Target, a class A beta-lactamase catalytic domain-containing protein from Pontibacillus: MNKIDSKVEHLISQKNAPYSILIRNNNRTIISKNENIPFRAASVIKVPIMMEAFRKHREGKLNLDKLHTIKPSEEVAGAGVIHYLSGQQNYSLRQLIELMIIVSDNTASNLVLKAVGMESVNSLMYQLGCENSILERFFMDSAAVEKGFENRTTAGDMITCLQAINEPHPLFSKEDQIAMKKILHNQQCKDMLGSFTSTEEIEIFHKTGELEGAQHDVGFFEYKGQSVYAAVLTDDLTKNQEGREWIASIGQLIAEEIVKDH

Starting binder, a nanobody (VHH): QVQLVETGGGLVQPGGSLRLSCTASGFIFSNAWMTWYRQAPGKQRELVAVISSKKGKPNYTDSVRGRFTISRDNTKNMVYLQMNSLKPEDTAVYYCNVESPGSWGQGTQVTVSS

The site lay mostly on target loops, around K15–P18, N34–R40, E131–E136, G148–R152 and D235–D236, with a helical contribution from V145–K147. Numbering runs sequentially along each chain and follows no antibody scheme. All structures and outcomes here were computed, with a predicted interface rather than an experiment deciding each comparison.

In the starting model, the binder's CDR1 placed N31 against target K147 and F149, and W33 against target P38, I134 and R152. CDR2 met target P38 and N132, while CDR3 reached target R40 and the stretch from V145 to E150. The framework also took part, notably through a salt bridge from binder R45 to target D236. Every edit below was made in the binder, on the best design so far, called the incumbent.

The first mutant combined N59→F in CDR2 with E99→S and S100→N in CDR3, and it was predicted to improve binding. F59 kept the asparagine's packing on target P38 and extended it to N132. E99 had rested on target R40 but close to the like-charged D235, and serine removed that potential repulsion while only grazing D236. N100 gave up the serine's contacts with target V145, G148 and E150 for a faint touch on R40 and D236. The binder also lost the R45 salt bridge, a backbone hydrogen bond from D62 to target N34, and the packing of P101 on target E146. Better packing and charge relief may have outweighed these losses, but no single edit could be credited. This mutant became the incumbent.

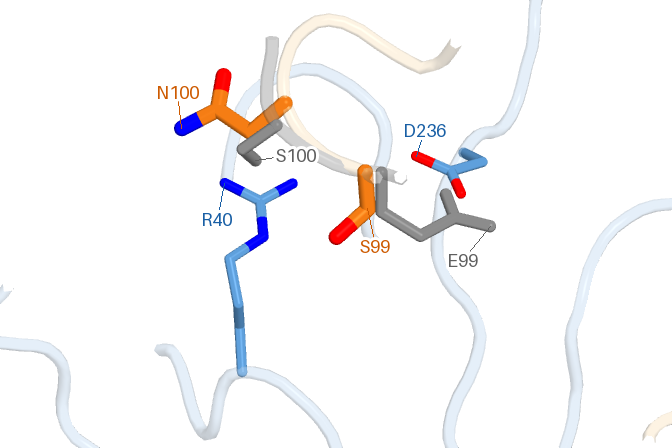
S100→N and E99→S near target R40 and D236, with the old binder laid onto the new pose, old side chains in gray, new ones in orange and target residues in blue. Here and below, any dashes link polar atoms that lie close in one sampled model; the text counts only contacts that most of the models share.

V50→L, K57→Y and F59→I, all in CDR2, together scored far below the incumbent. V50 had only brushed target I37, and K57 had lightly met E131 and N132, whereas F59 had packed on P38 and N132. The mutant could not be placed on the target with confidence, so its new contacts were unknown. Losing the ring was one possible cause, and crowding by the other substitutions was another.

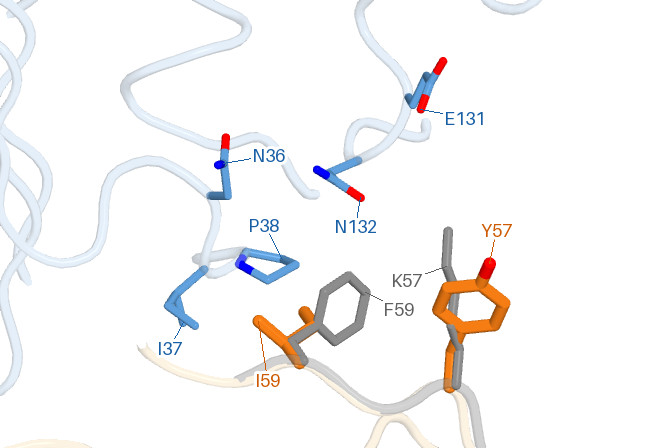
F59→I and K57→Y laid onto the earlier design's pose, beside target N36, I37, P38, E131 and N132.

Next came G102→Y in CDR3, which was predicted to improve binding. Glycine had scarcely reached target D236, but tyrosine formed a hydrogen bond with it, a natural pairing of hydroxyl and carboxylate. Nearby, binder S99 gained a hydrogen bond to target R152, and N100 came to pack on target V145 and G148. The edit thus seemed to seat the whole loop more closely, and it was carried forward.

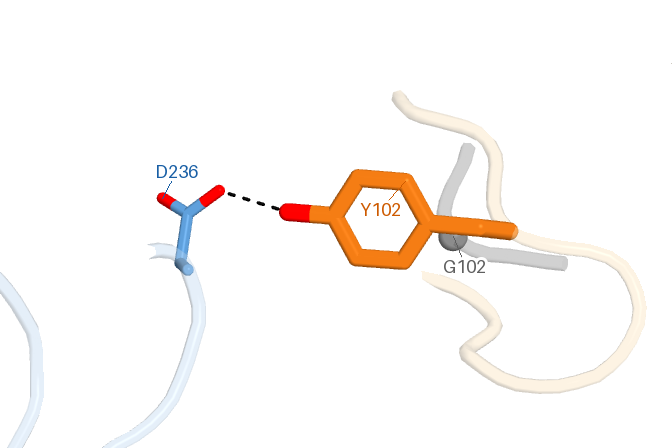
G102→Y beside target D236, with the old binder laid onto the new pose.

A mutant carrying K57→S, N100→F and Y102→S was predicted to impair binding severely. In the incumbent, K57 hydrogen-bonded to target N132 and the backbone of E131, N100 to E150 and the backbone of F149, and Y102 to D236. The serines were probably too short to reach the same partners, and a phenylalanine side chain cannot form those bonds. No reliable binding arrangement emerged, and the damage could not be divided among the edits.

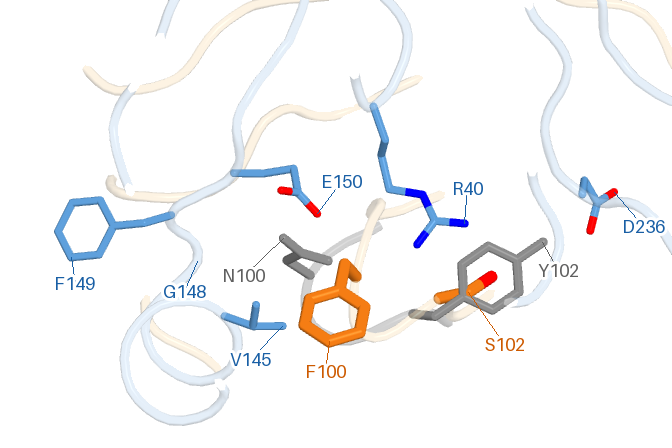
N100→F and Y102→S laid onto the earlier design's pose, with target R40, V145, G148, F149, E150 and D236.

With I28→L alone, in CDR1, the design scored far below the incumbent. Isoleucine had packed on target K147, whereas leucine hardly met it. Binder N31 also lost its packing on target F149, and N100 its hydrogen bond to target E150. The two side chains have the same composition but branch differently, which suggested that isoleucine's shape helped hold the binder against this stretch of the target.

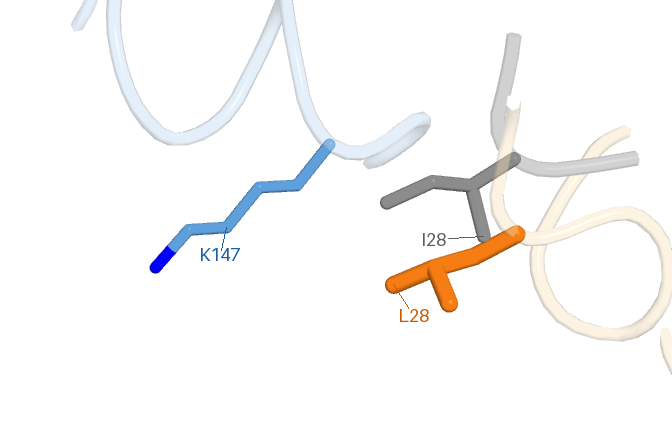
I28→L next to target K147.

N31→A, F59→K and S99→A were tried together, and the mutant scored far below the incumbent. N31 had hydrogen-bonded to the backbone of target K147 while packing on G148 and F149, and S99 had hydrogen-bonded to target R152. Alanine offered neither polar group, and lysine put a flexible, charged chain where a ring had lain on target P38 and N132. With all three CDRs altered and the docking uncertain, any of these could have mattered.

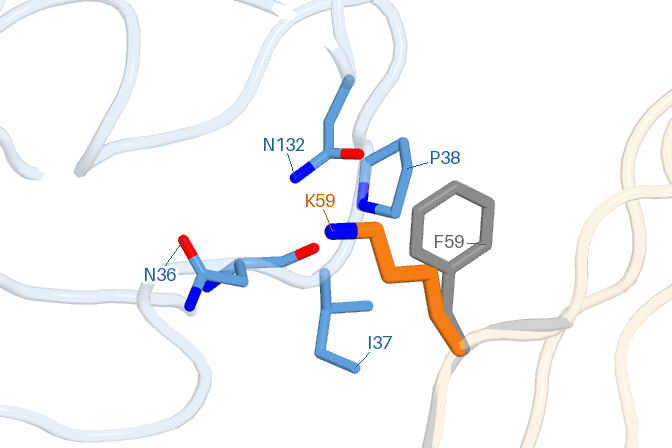
F59→K laid onto the earlier design's pose, near target N36, I37, P38 and N132.

The CDR1 edit W33→M was predicted to impair binding greatly. Tryptophan had packed on target P38 and R152, both of which suit a broad aromatic face. Methionine is hydrophobic too, but narrow and flexible, and it left the complex without a dependable model. Hydrophobicity alone was apparently not enough here.

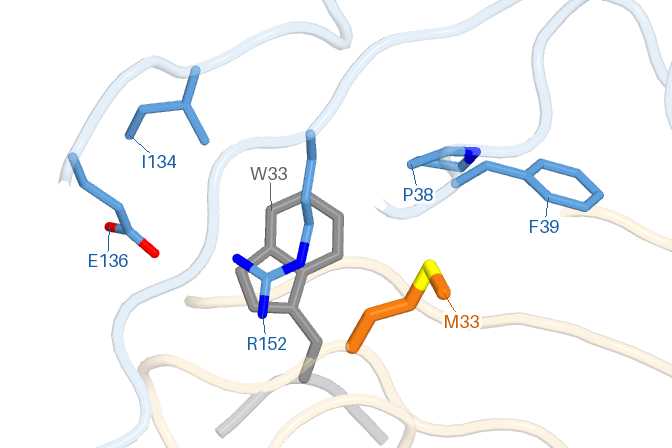
W33→M among target P38, F39, I134, E136 and R152.

F59→N, which restored the starting residue, scored far below the incumbent. Asparagine still packed on target P38 and exchanged packing on N132 for a hydrogen bond, while binder V50 gained contact with P38. Those contacts did not by themselves explain so large a drop, though the ring's wider surface may have been worth more than an exposed polar bond. Made alone, this edit supported a role for F59 in the first mutant's gain.

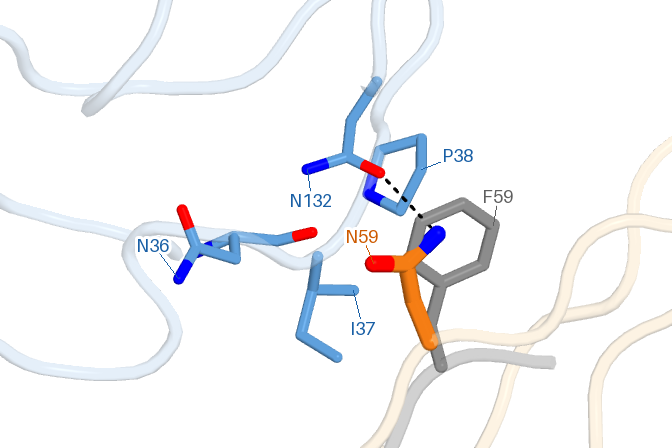
F59→N beside target N36, I37, P38 and N132.

For F59→R, the prediction was a large impairment of binding. The ring's packing on target P38 and N132 gave way to no convincing placement at all. Arginine has a flat end group, but its charge and flexibility presumably made it a poor substitute against proline.

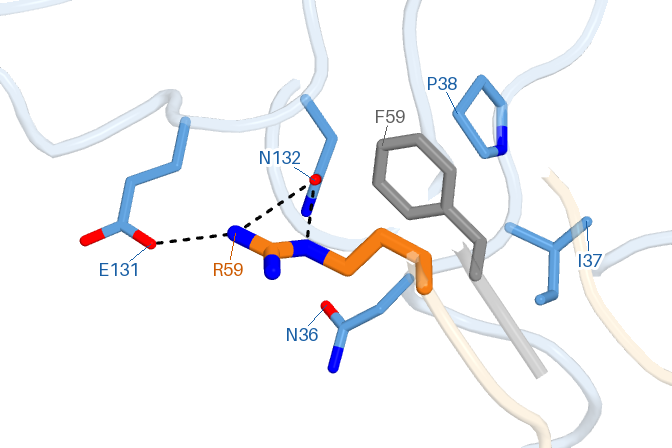
F59→R with target N36, I37, P38, E131 and N132.

The mutant with F59→Q scored far below the incumbent and had no trustworthy position on the target. Since glutamine is neutral, charge could not be the whole problem at this position. What the substitutions shared was the loss of an aromatic ring over target P38 and N132.

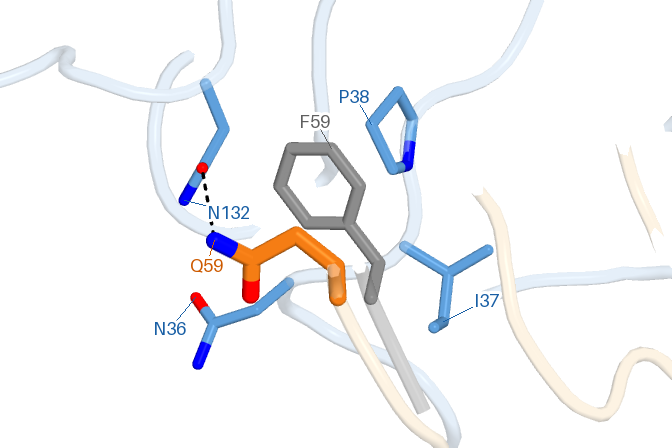
F59→Q near target N36, I37, P38 and N132.

N100→S, a return to the starting residue in CDR3, scored above the incumbent. Asparagine had packed on target V145, G148 and E150 and hydrogen-bonded to E150 and the backbone of F149. Serine lost the E150 bond but kept the F149 bond, added another to the backbone of V145, and still packed on G148 and E150. Binder S99 and Y102 both gained packing on target R40, and Y102 moved its hydrogen bond from D236 to D235. The smaller side chain probably let CDR3 settle closer to the target backbone. This mutant took over as the incumbent.

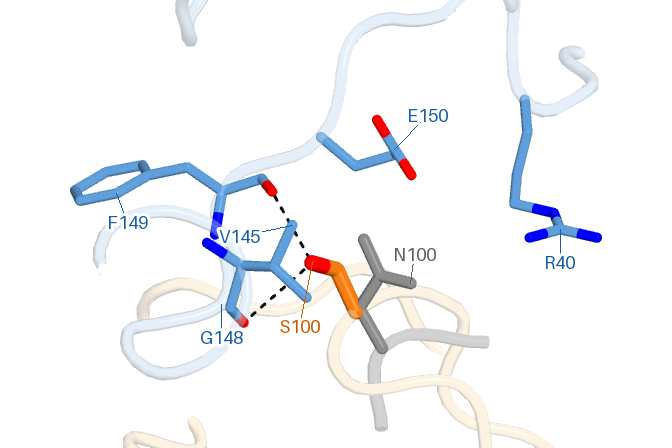
N100→S with target R40, V145, G148, F149 and E150.

S99→T scored about level with the incumbent. Threonine kept both the packing on target R40 and the hydrogen bond to R152, consistent with a small hydroxyl side chain being sufficient. Binder S100 lost its packing on target E150, and Y102 lost its contacts with target R40 and D235, so the contacts did not fully explain the tie. S99 was retained.

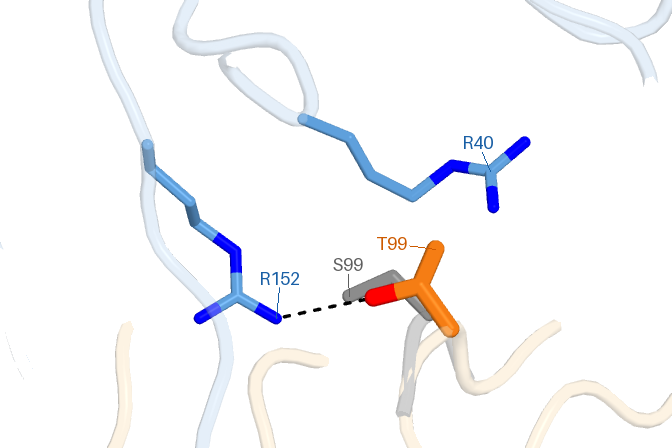
S99→T beside target R40 and R152.

Combining K55→G, F59→N and Y102→N was predicted to impair binding sharply, and no credible complex was obtained. K55 had made no stable contact with the target, but F59 had covered target P38 and N132, and Y102 had engaged R40 and D235. F59→N had already been very costly alone, so this mutant said little about the other edits.

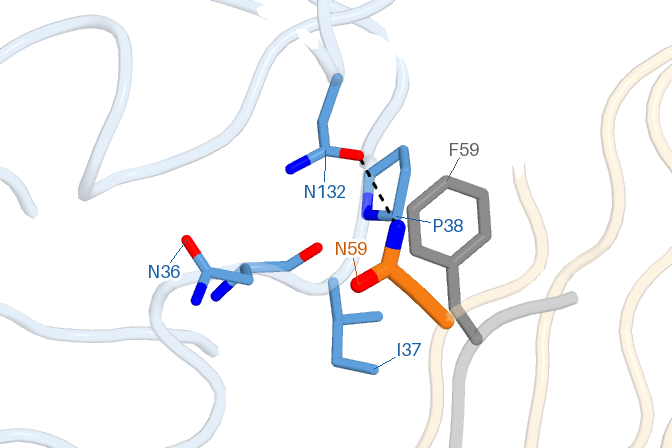
F59→N with target N36, I37, P38 and N132.

N31→L, W33→D and Y102→E gave a mutant that scored far below the incumbent. Leucine could not reproduce the N31 side chain's hydrogen bonding at the backbone of target K147. Aspartate removed the ring that had spanned target P38, I134 and R152, and glutamate risked repulsion from target D235 and D236. The binder's placement was too uncertain to test these explanations or to separate them.

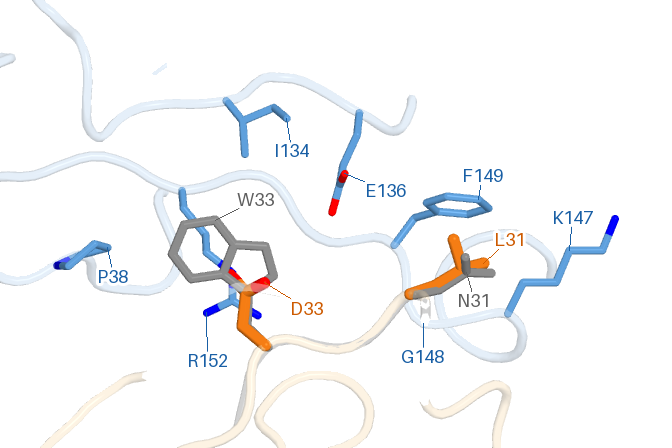
N31→L and W33→D laid onto the earlier design's pose, with target P38, I134, E136, K147, G148, F149 and R152.

Y102→K was predicted to impair binding. Tyrosine had packed on target R40 and hydrogen-bonded to D235, whereas lysine formed a salt bridge with D236 but lay close to the like-charged R40. Binder R45 lost its own salt bridge to target D236, so one ion pair merely replaced another. Binder S100 gained a hydrogen bond to target E150 but lost those to the backbone of V145 and F149. A neutral ring with a hydroxyl seemed better suited to this patch of mixed charge, and the incumbent stood.

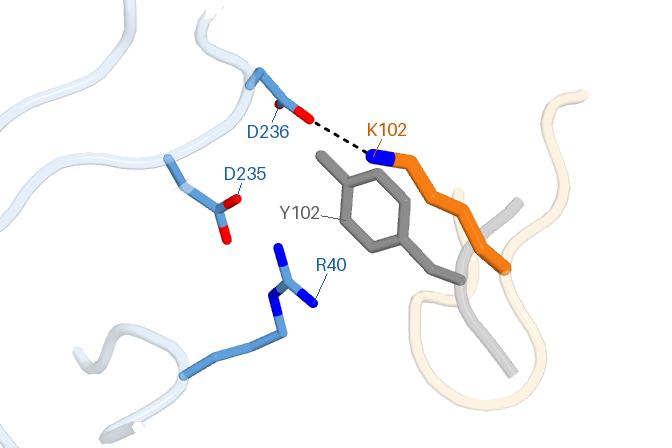
Y102→K among target R40, D235 and D236.

The best design overall carried N59→F, E99→S and G102→Y, with position 100 back at serine. It scored far above the start, and its predicted interface was moderately confident.

Final binder: QVQLVETGGGLVQPGGSLRLSCTASGFIFSNAWMTWYRQAPGKQRELVAVISSKKGKPFYTDSVRGRFTISRDNTKNMVYLQMNSLKPEDTAVYYCNVSSPYSWGQGTQVTVSS

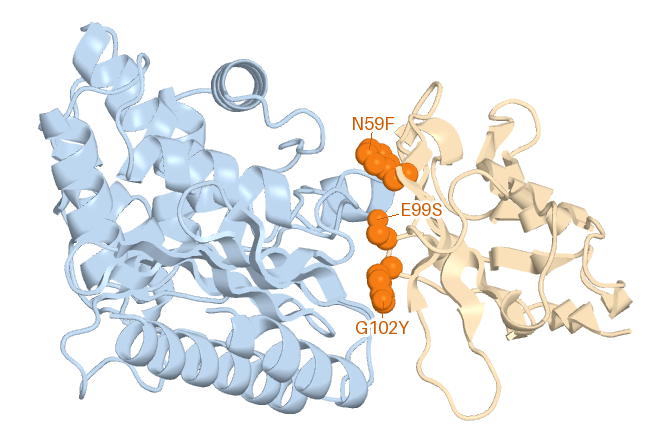
The whole final complex, with the target in pale blue, the binder in pale orange and the side chains that differ from the start as orange spheres.

For this target, the predictions favored aromatic rings on the binder around target P38: W33, which also reached I134 and R152, and F59, which also covered N132. In CDR3 they favored serine or threonine at 99 to meet target R40 and R152, serine at 100 to bond with the backbone of target V145 and F149, and tyrosine at 102 to span target R40 and D235. Isoleucine was preferred at binder position 28, against target K147. Binder N31 at target K147–F149, K57 at target N132 and the R45 salt bridge to target D236 also contributed to the modelled interface, though none was tested alone. The predictions argued against non-aromatic residues at 33 or 59, leucine at 28 and lysine at 102, and less directly against acidic side chains near target D235 and D236.